Side-chain swaps in a minibinder against a Bacteroidota protein

The target was a Bacteroidota protein annotated as a nuclear pore complex subunit, and the sequence used may be one domain of it.

Target sequence: MIKGSIVIDNYLKDLKIHKTPKTPEVDFNSTSGVFFISGVSVPENSQEFYEDVTKWIKSYVKKPAKNTTLIFKLTYISTSSIQFIYGLLMLLDKSAISSNIKVEWHYLEDDIDMKEMGEDLEDAISINFSLVEVKLG

Starting minibinder, 69 residues: GREEVLKRWEELAAEYEAKMIAKGFSEDKLEFARFMAQKYYNWVLRHPKPELQQLLANFEKFLDDFLKR

The site lay on the target's helices. One stretch contributed T79, I82, Q83 and Y86, and another placed the nonpolar M117, L121 and A124 beside the acidic D113, E116, E119 and D120. All structures and binding effects described here were predicted by a model, and none is an experimental finding. Each design was made from, and compared with, the best one so far, called the reference.

The first design carried K39->H in the binder's second helix, where the lysine had rested against target M117 and D120. Its predicted engagement with the target intensified greatly, and it became the reference. The histidine kept both contacts and added a hydrogen bond to D120, while binder F35, N42 and F66 gained packing against target M117, D120 and Q83, respectively. A compact polar ring probably let the surfaces fit more closely.

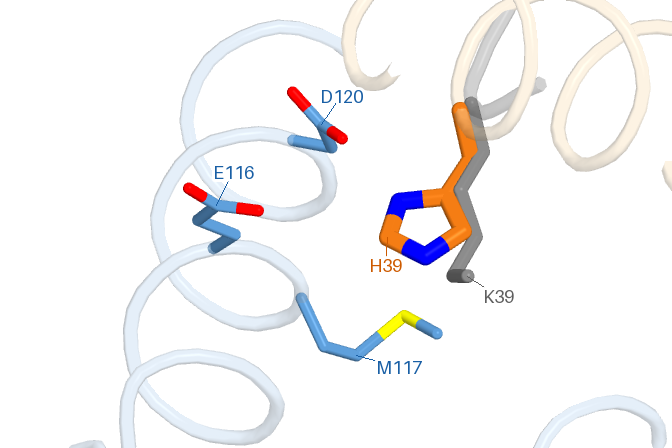
K39->H beside target E116, M117 and D120, with the old side chain in gray, the new one in orange and target residues in blue. Dashes in these pictures mark polar contacts in a single prediction; the text counts only contacts that most of the models share.

One turn along, W43->K replaced a tryptophan that had only grazed target D113 and E116. Taken on its own, the swap appeared to favor binding in the model, and it was kept. The lysine formed salt bridges with both acids, and binder H39 gained contact with target E116. A flexible positive side chain likely suited this acidic patch better than a bulky ring.

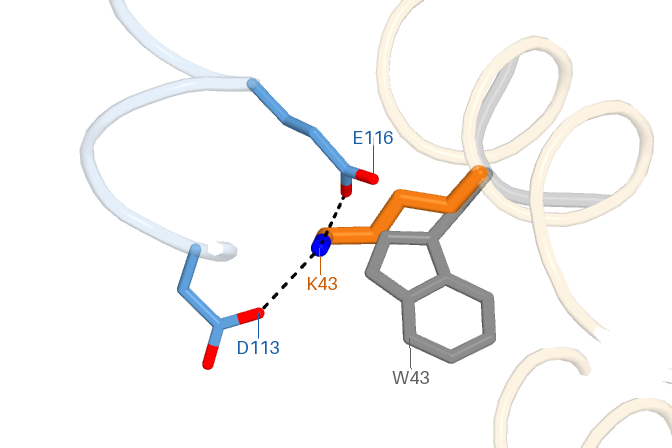
W43->K with target D113 and E116.

F35->R + F66->Y changed two binder phenylalanines. F35 had lain against target Y86, M117, D120, L121 and A124, and F66, in the third helix, against target Q83. Swapped into the reference, the pair severely impaired predicted binding and was dropped. The model could not place the binder reliably. A charge in the largely nonpolar surroundings of position 35 was a plausible cause, but the two swaps were not separated.

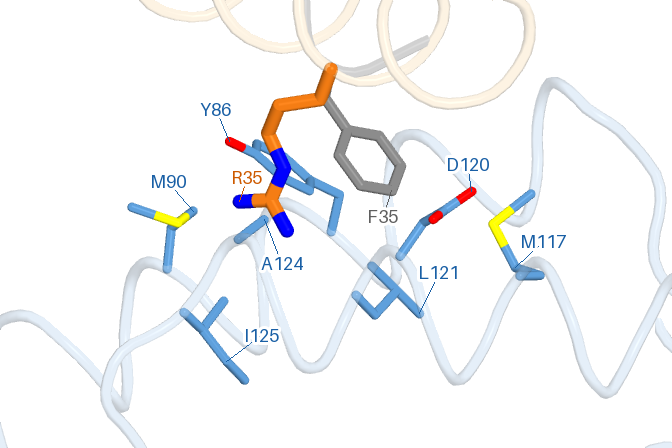
F35->R laid onto the earlier design's pose, among target Y86, M90, M117, D120, L121, A124 and I125.

F62->L altered a third-helix residue that had leaned on target T79. The variant's modelled engagement faded, and the reference stood. Leucine hardly reached T79, and binder F66 lost its contact with target Q83, suggesting that the larger ring helped seat this helix.

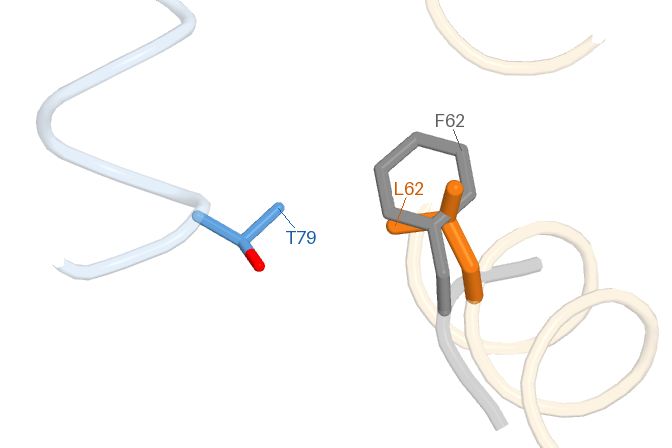
F62->L with target T79.

In F35->R + R46->Y, the phenylalanine facing the target's nonpolar patch was swapped together with a second-helix arginine that had touched target E116 and formed salt bridges with E119 and D120. Taken together, the swaps were predicted to disfavor binding strongly, and neither was kept. No dependable bound arrangement emerged. Burying a charge, removing the salt bridges, or both could have been responsible.

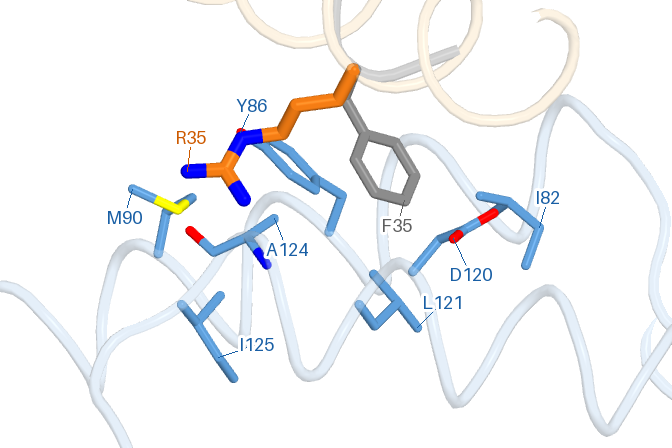
F35->R overlaid on the earlier design's pose, with target I82, Y86, M90, D120, L121, A124 and I125.

R69->Q changed the binder's C-terminal residue, which had contacted target S80 and hydrogen-bonded to Q83. Introduced into the reference, it boosted predicted binding and was carried forward. The glutamine only brushed Q83 in this design, so the contacts did not explain the gain.

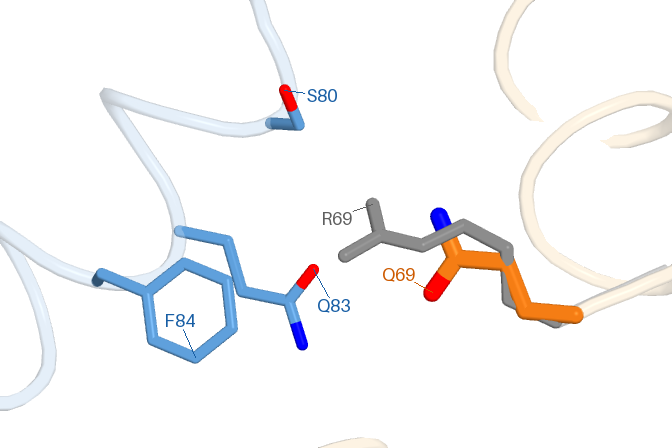
R69->Q near target S80, Q83 and F84.

H39->F replaced the histidine that sat against target E116 and M117 and hydrogen-bonded to D120. Predicted engagement fell sharply, and histidine stayed. Phenylalanine packed against M117 and D120 but could form no side-chain hydrogen bond. The original lysine had also packed there without that bond, so histidine's advantage probably lay in a well-placed polar atom more than in the ring alone.

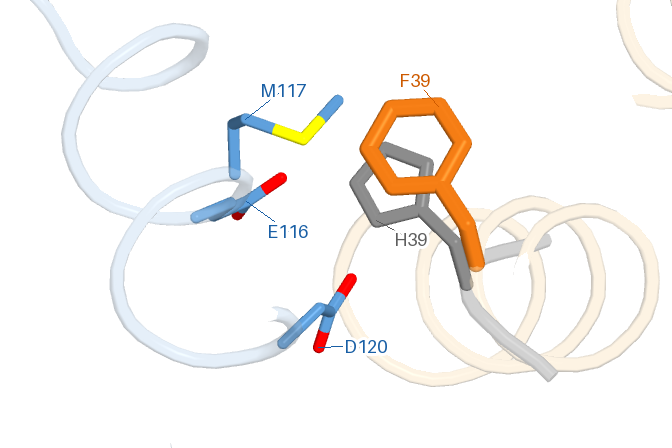
H39->F with target E116, M117 and D120.

E60->R reversed the charge of a third-helix residue that had no consistent contact with the target. By itself, the swap appeared to disfavor modelled binding, and it was set aside. The arginine made no lasting contact either, but binder H47 lost a hydrogen bond to target E116. Any effect was presumably indirect.

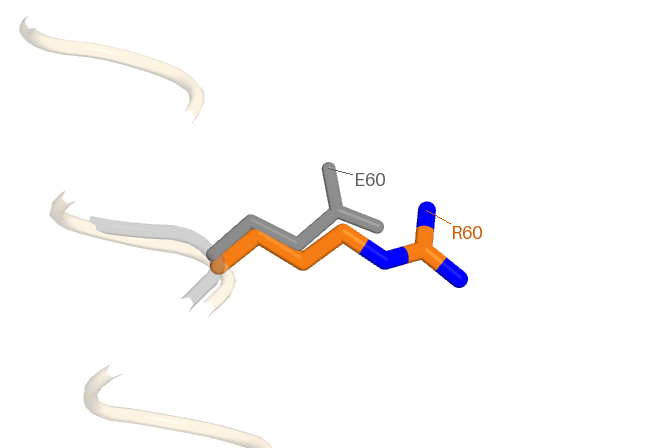
E60->R, with no target residue close enough to be drawn.

K29->A shortened a second-helix lysine that had just skimmed target Q83. Placed in the reference, it impaired predicted binding, and the lysine was retained. Alanine had no persistent partner on the target. So faint a lost contact explained little, though removing a positive charge may have reduced attraction to an acidic target.

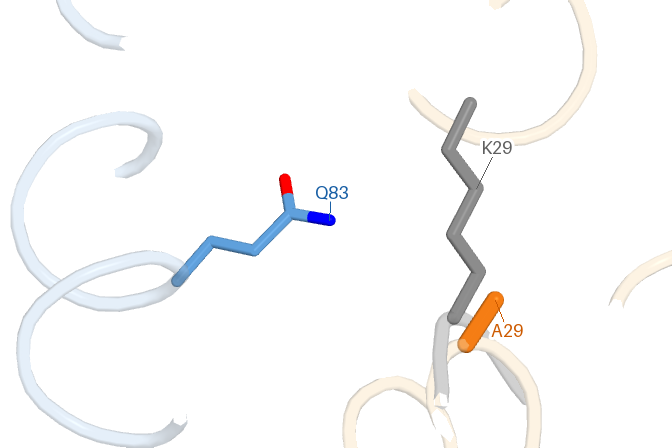
K29->A with target Q83.

H47->N lay in the loop after the binder's second helix, where histidine had both pressed against target E116 and hydrogen-bonded to it. The variant's computed engagement weakened, and it was not adopted. Asparagine held no regular contact with the target, perhaps because it was too short to offer the same bond.

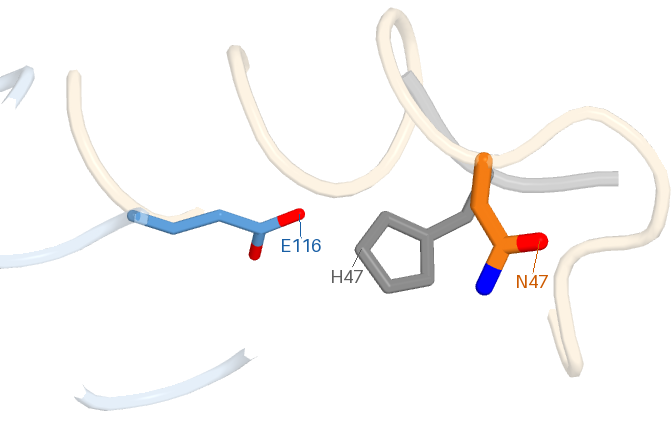
H47->N with target E116.

F32->A removed a second-helix ring that had nestled among target I82, Q83 and Y86. On its own, the swap was predicted to disfavor binding, leaving the reference unchanged. Alanine retained only Q83. Binder M36 picked up target T79 and I82, but binder H39 and K43 lost their interactions with target E116, and binder F62 lost T79. The interface seemed to shift around the vacated space.

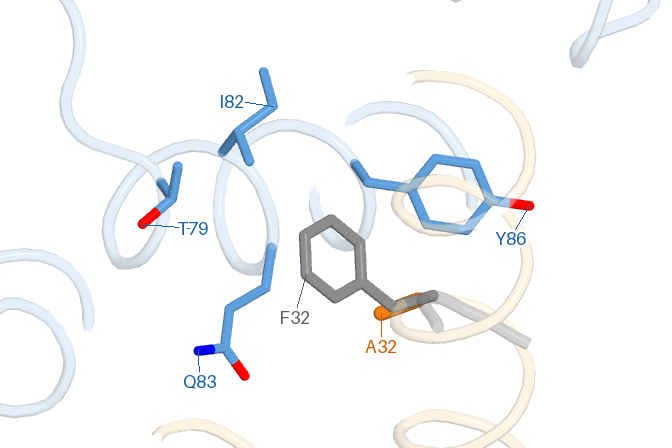
F32->A among target T79, I82, Q83 and Y86.

F35->K was a single swap of the ring that contacted target Y86, M117, D120, L121 and A124. Made in the reference, it badly impaired predicted binding and was discarded. As in both designs with arginine here, the model found no convincing placement for the binder. This time position 35 was isolated, supporting the inference that this patch tolerated a positive side chain poorly in place of the ring.

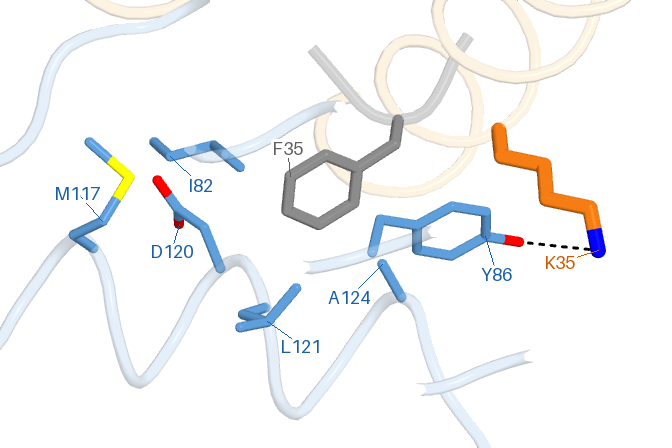
F35->K laid onto the earlier design's pose, with target I82, Y86, M117, D120, L121 and A124.

W9->V + R46->K changed a first-helix tryptophan with no sustained target contact and the arginine that met target E116, E119 and D120. The variant's predicted engagement intensified, and it became the reference. Valine likewise stayed off the target, while lysine kept only the salt bridge to E119. The contacts did not account for the improvement, and neither swap could be credited alone.

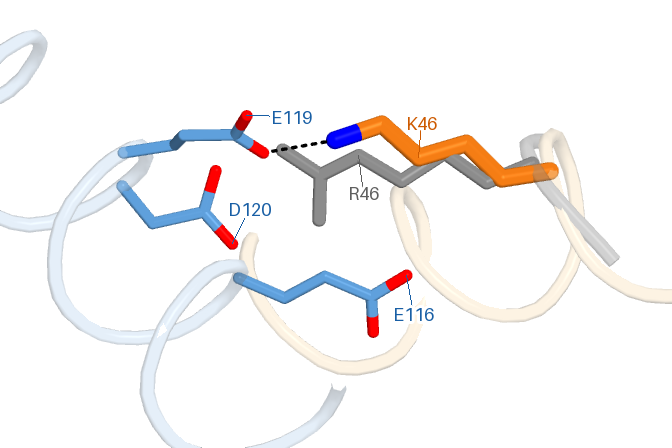
R46->K with target E116, E119 and D120.

E10->R reversed a charge in the binder's first helix, at a position without a regular partner on the target. Taken alone, it appeared roughly binding-neutral in the model and was not carried forward. The arginine also formed no stable contact, consistent with a position outside the interface.

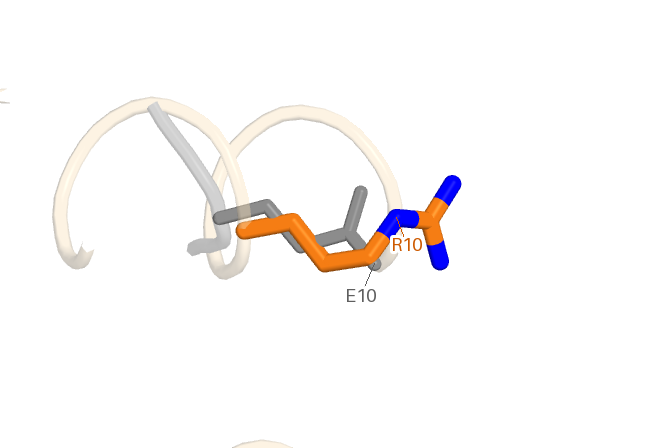
E10->R, with no target residue near enough to show.

F32->K exchanged the ring lying against target I82, Q83 and Y86 for a lysine. Swapped into the reference, it greatly impaired predicted binding and was rejected. Lysine kept only Y86. Binder D28 gained a salt bridge to target K94, and binder F35 and M36 reached target I82, but binder K43 lost its bridges to target D113 and E116, and binder H39 lost E116. A charge in this partly nonpolar spot probably shifted the helix away from the acidic patch.

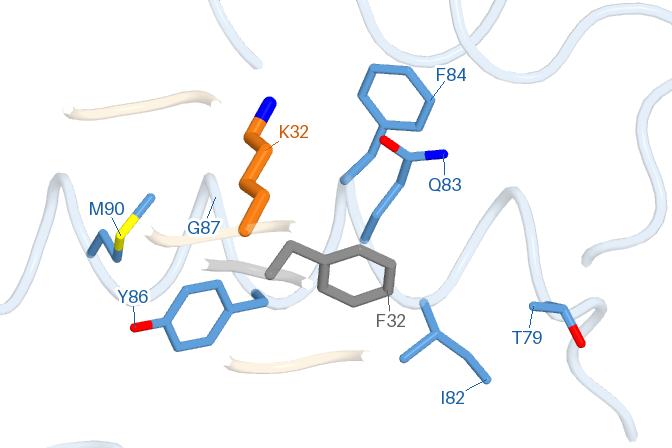
F32->K among target T79, I82, Q83, F84, Y86, G87 and M90.

F32->S + H47->D replaced that same ring and the loop histidine bonded to target E116. The variant's modelled engagement faded steeply, and the reference was retained. Serine touched only target Y86, and aspartate found no lasting partner. Binder D28 and M36 again reached target K94 and I82, while binder F35, H39 and K43 lost target M117, E116 and D113, respectively. Lost packing and repulsion between acids may both have contributed, in unknown shares.

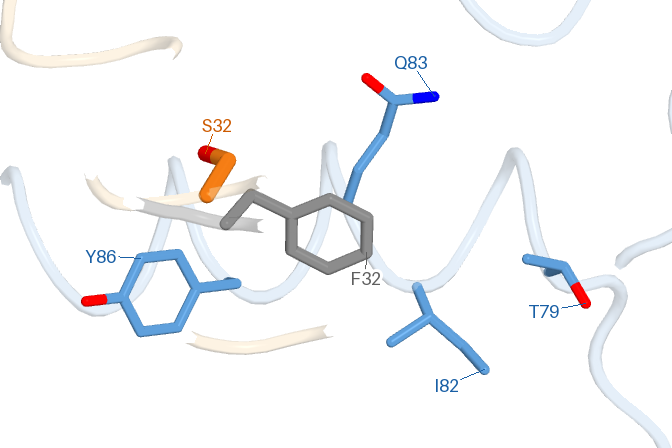
F32->S with target T79, I82, Q83 and Y86.

The best design overall carried W9->V + K39->H + W43->K + R46->K + R69->Q. It was predicted to bind far better than the start, with a confidently modelled interface.

Final sequence: GREEVLKRVEELAAEYEAKMIAKGFSEDKLEFARFMAQHYYNKVLKHPKPELQQLLANFEKFLDDFLKQ

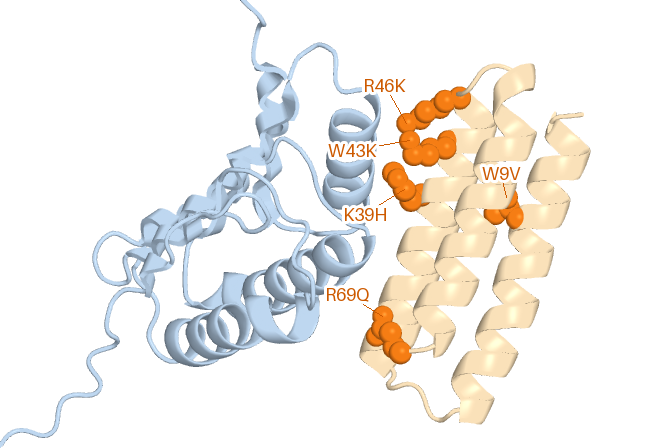
The whole final complex, with the target in pale blue, the binder in pale orange and side chains that differ from the start as orange spheres.

The predictions favored a binder whose second helix presented aromatic rings at one end and polar or positive side chains at the other. Binder F32 covered target I82, Q83 and Y86, and binder F35 covered the patch around target Y86, M117, L121 and A124. Along the acidic stretch, histidine was preferred at binder position 39, where it joined N42 in hydrogen bonding to target D120. Binder K43 paired with target D113 and E116, and binder H47 bonded to E116. Binder K46 paired with target E119, although its advantage over arginine was never isolated.

At the binder's C-terminal end, F62 and F66 rested on target T79 and Q83, and glutamine, which hydrogen-bonded to Q83 in the final model, was preferred to arginine at position 69. The predictions argued most strongly against a positive charge at binder position 32 or 35 and a nonpolar ring at 39. They also disfavored the smaller side chains tried at 29, 32, 47 and 62, and arginine at 60.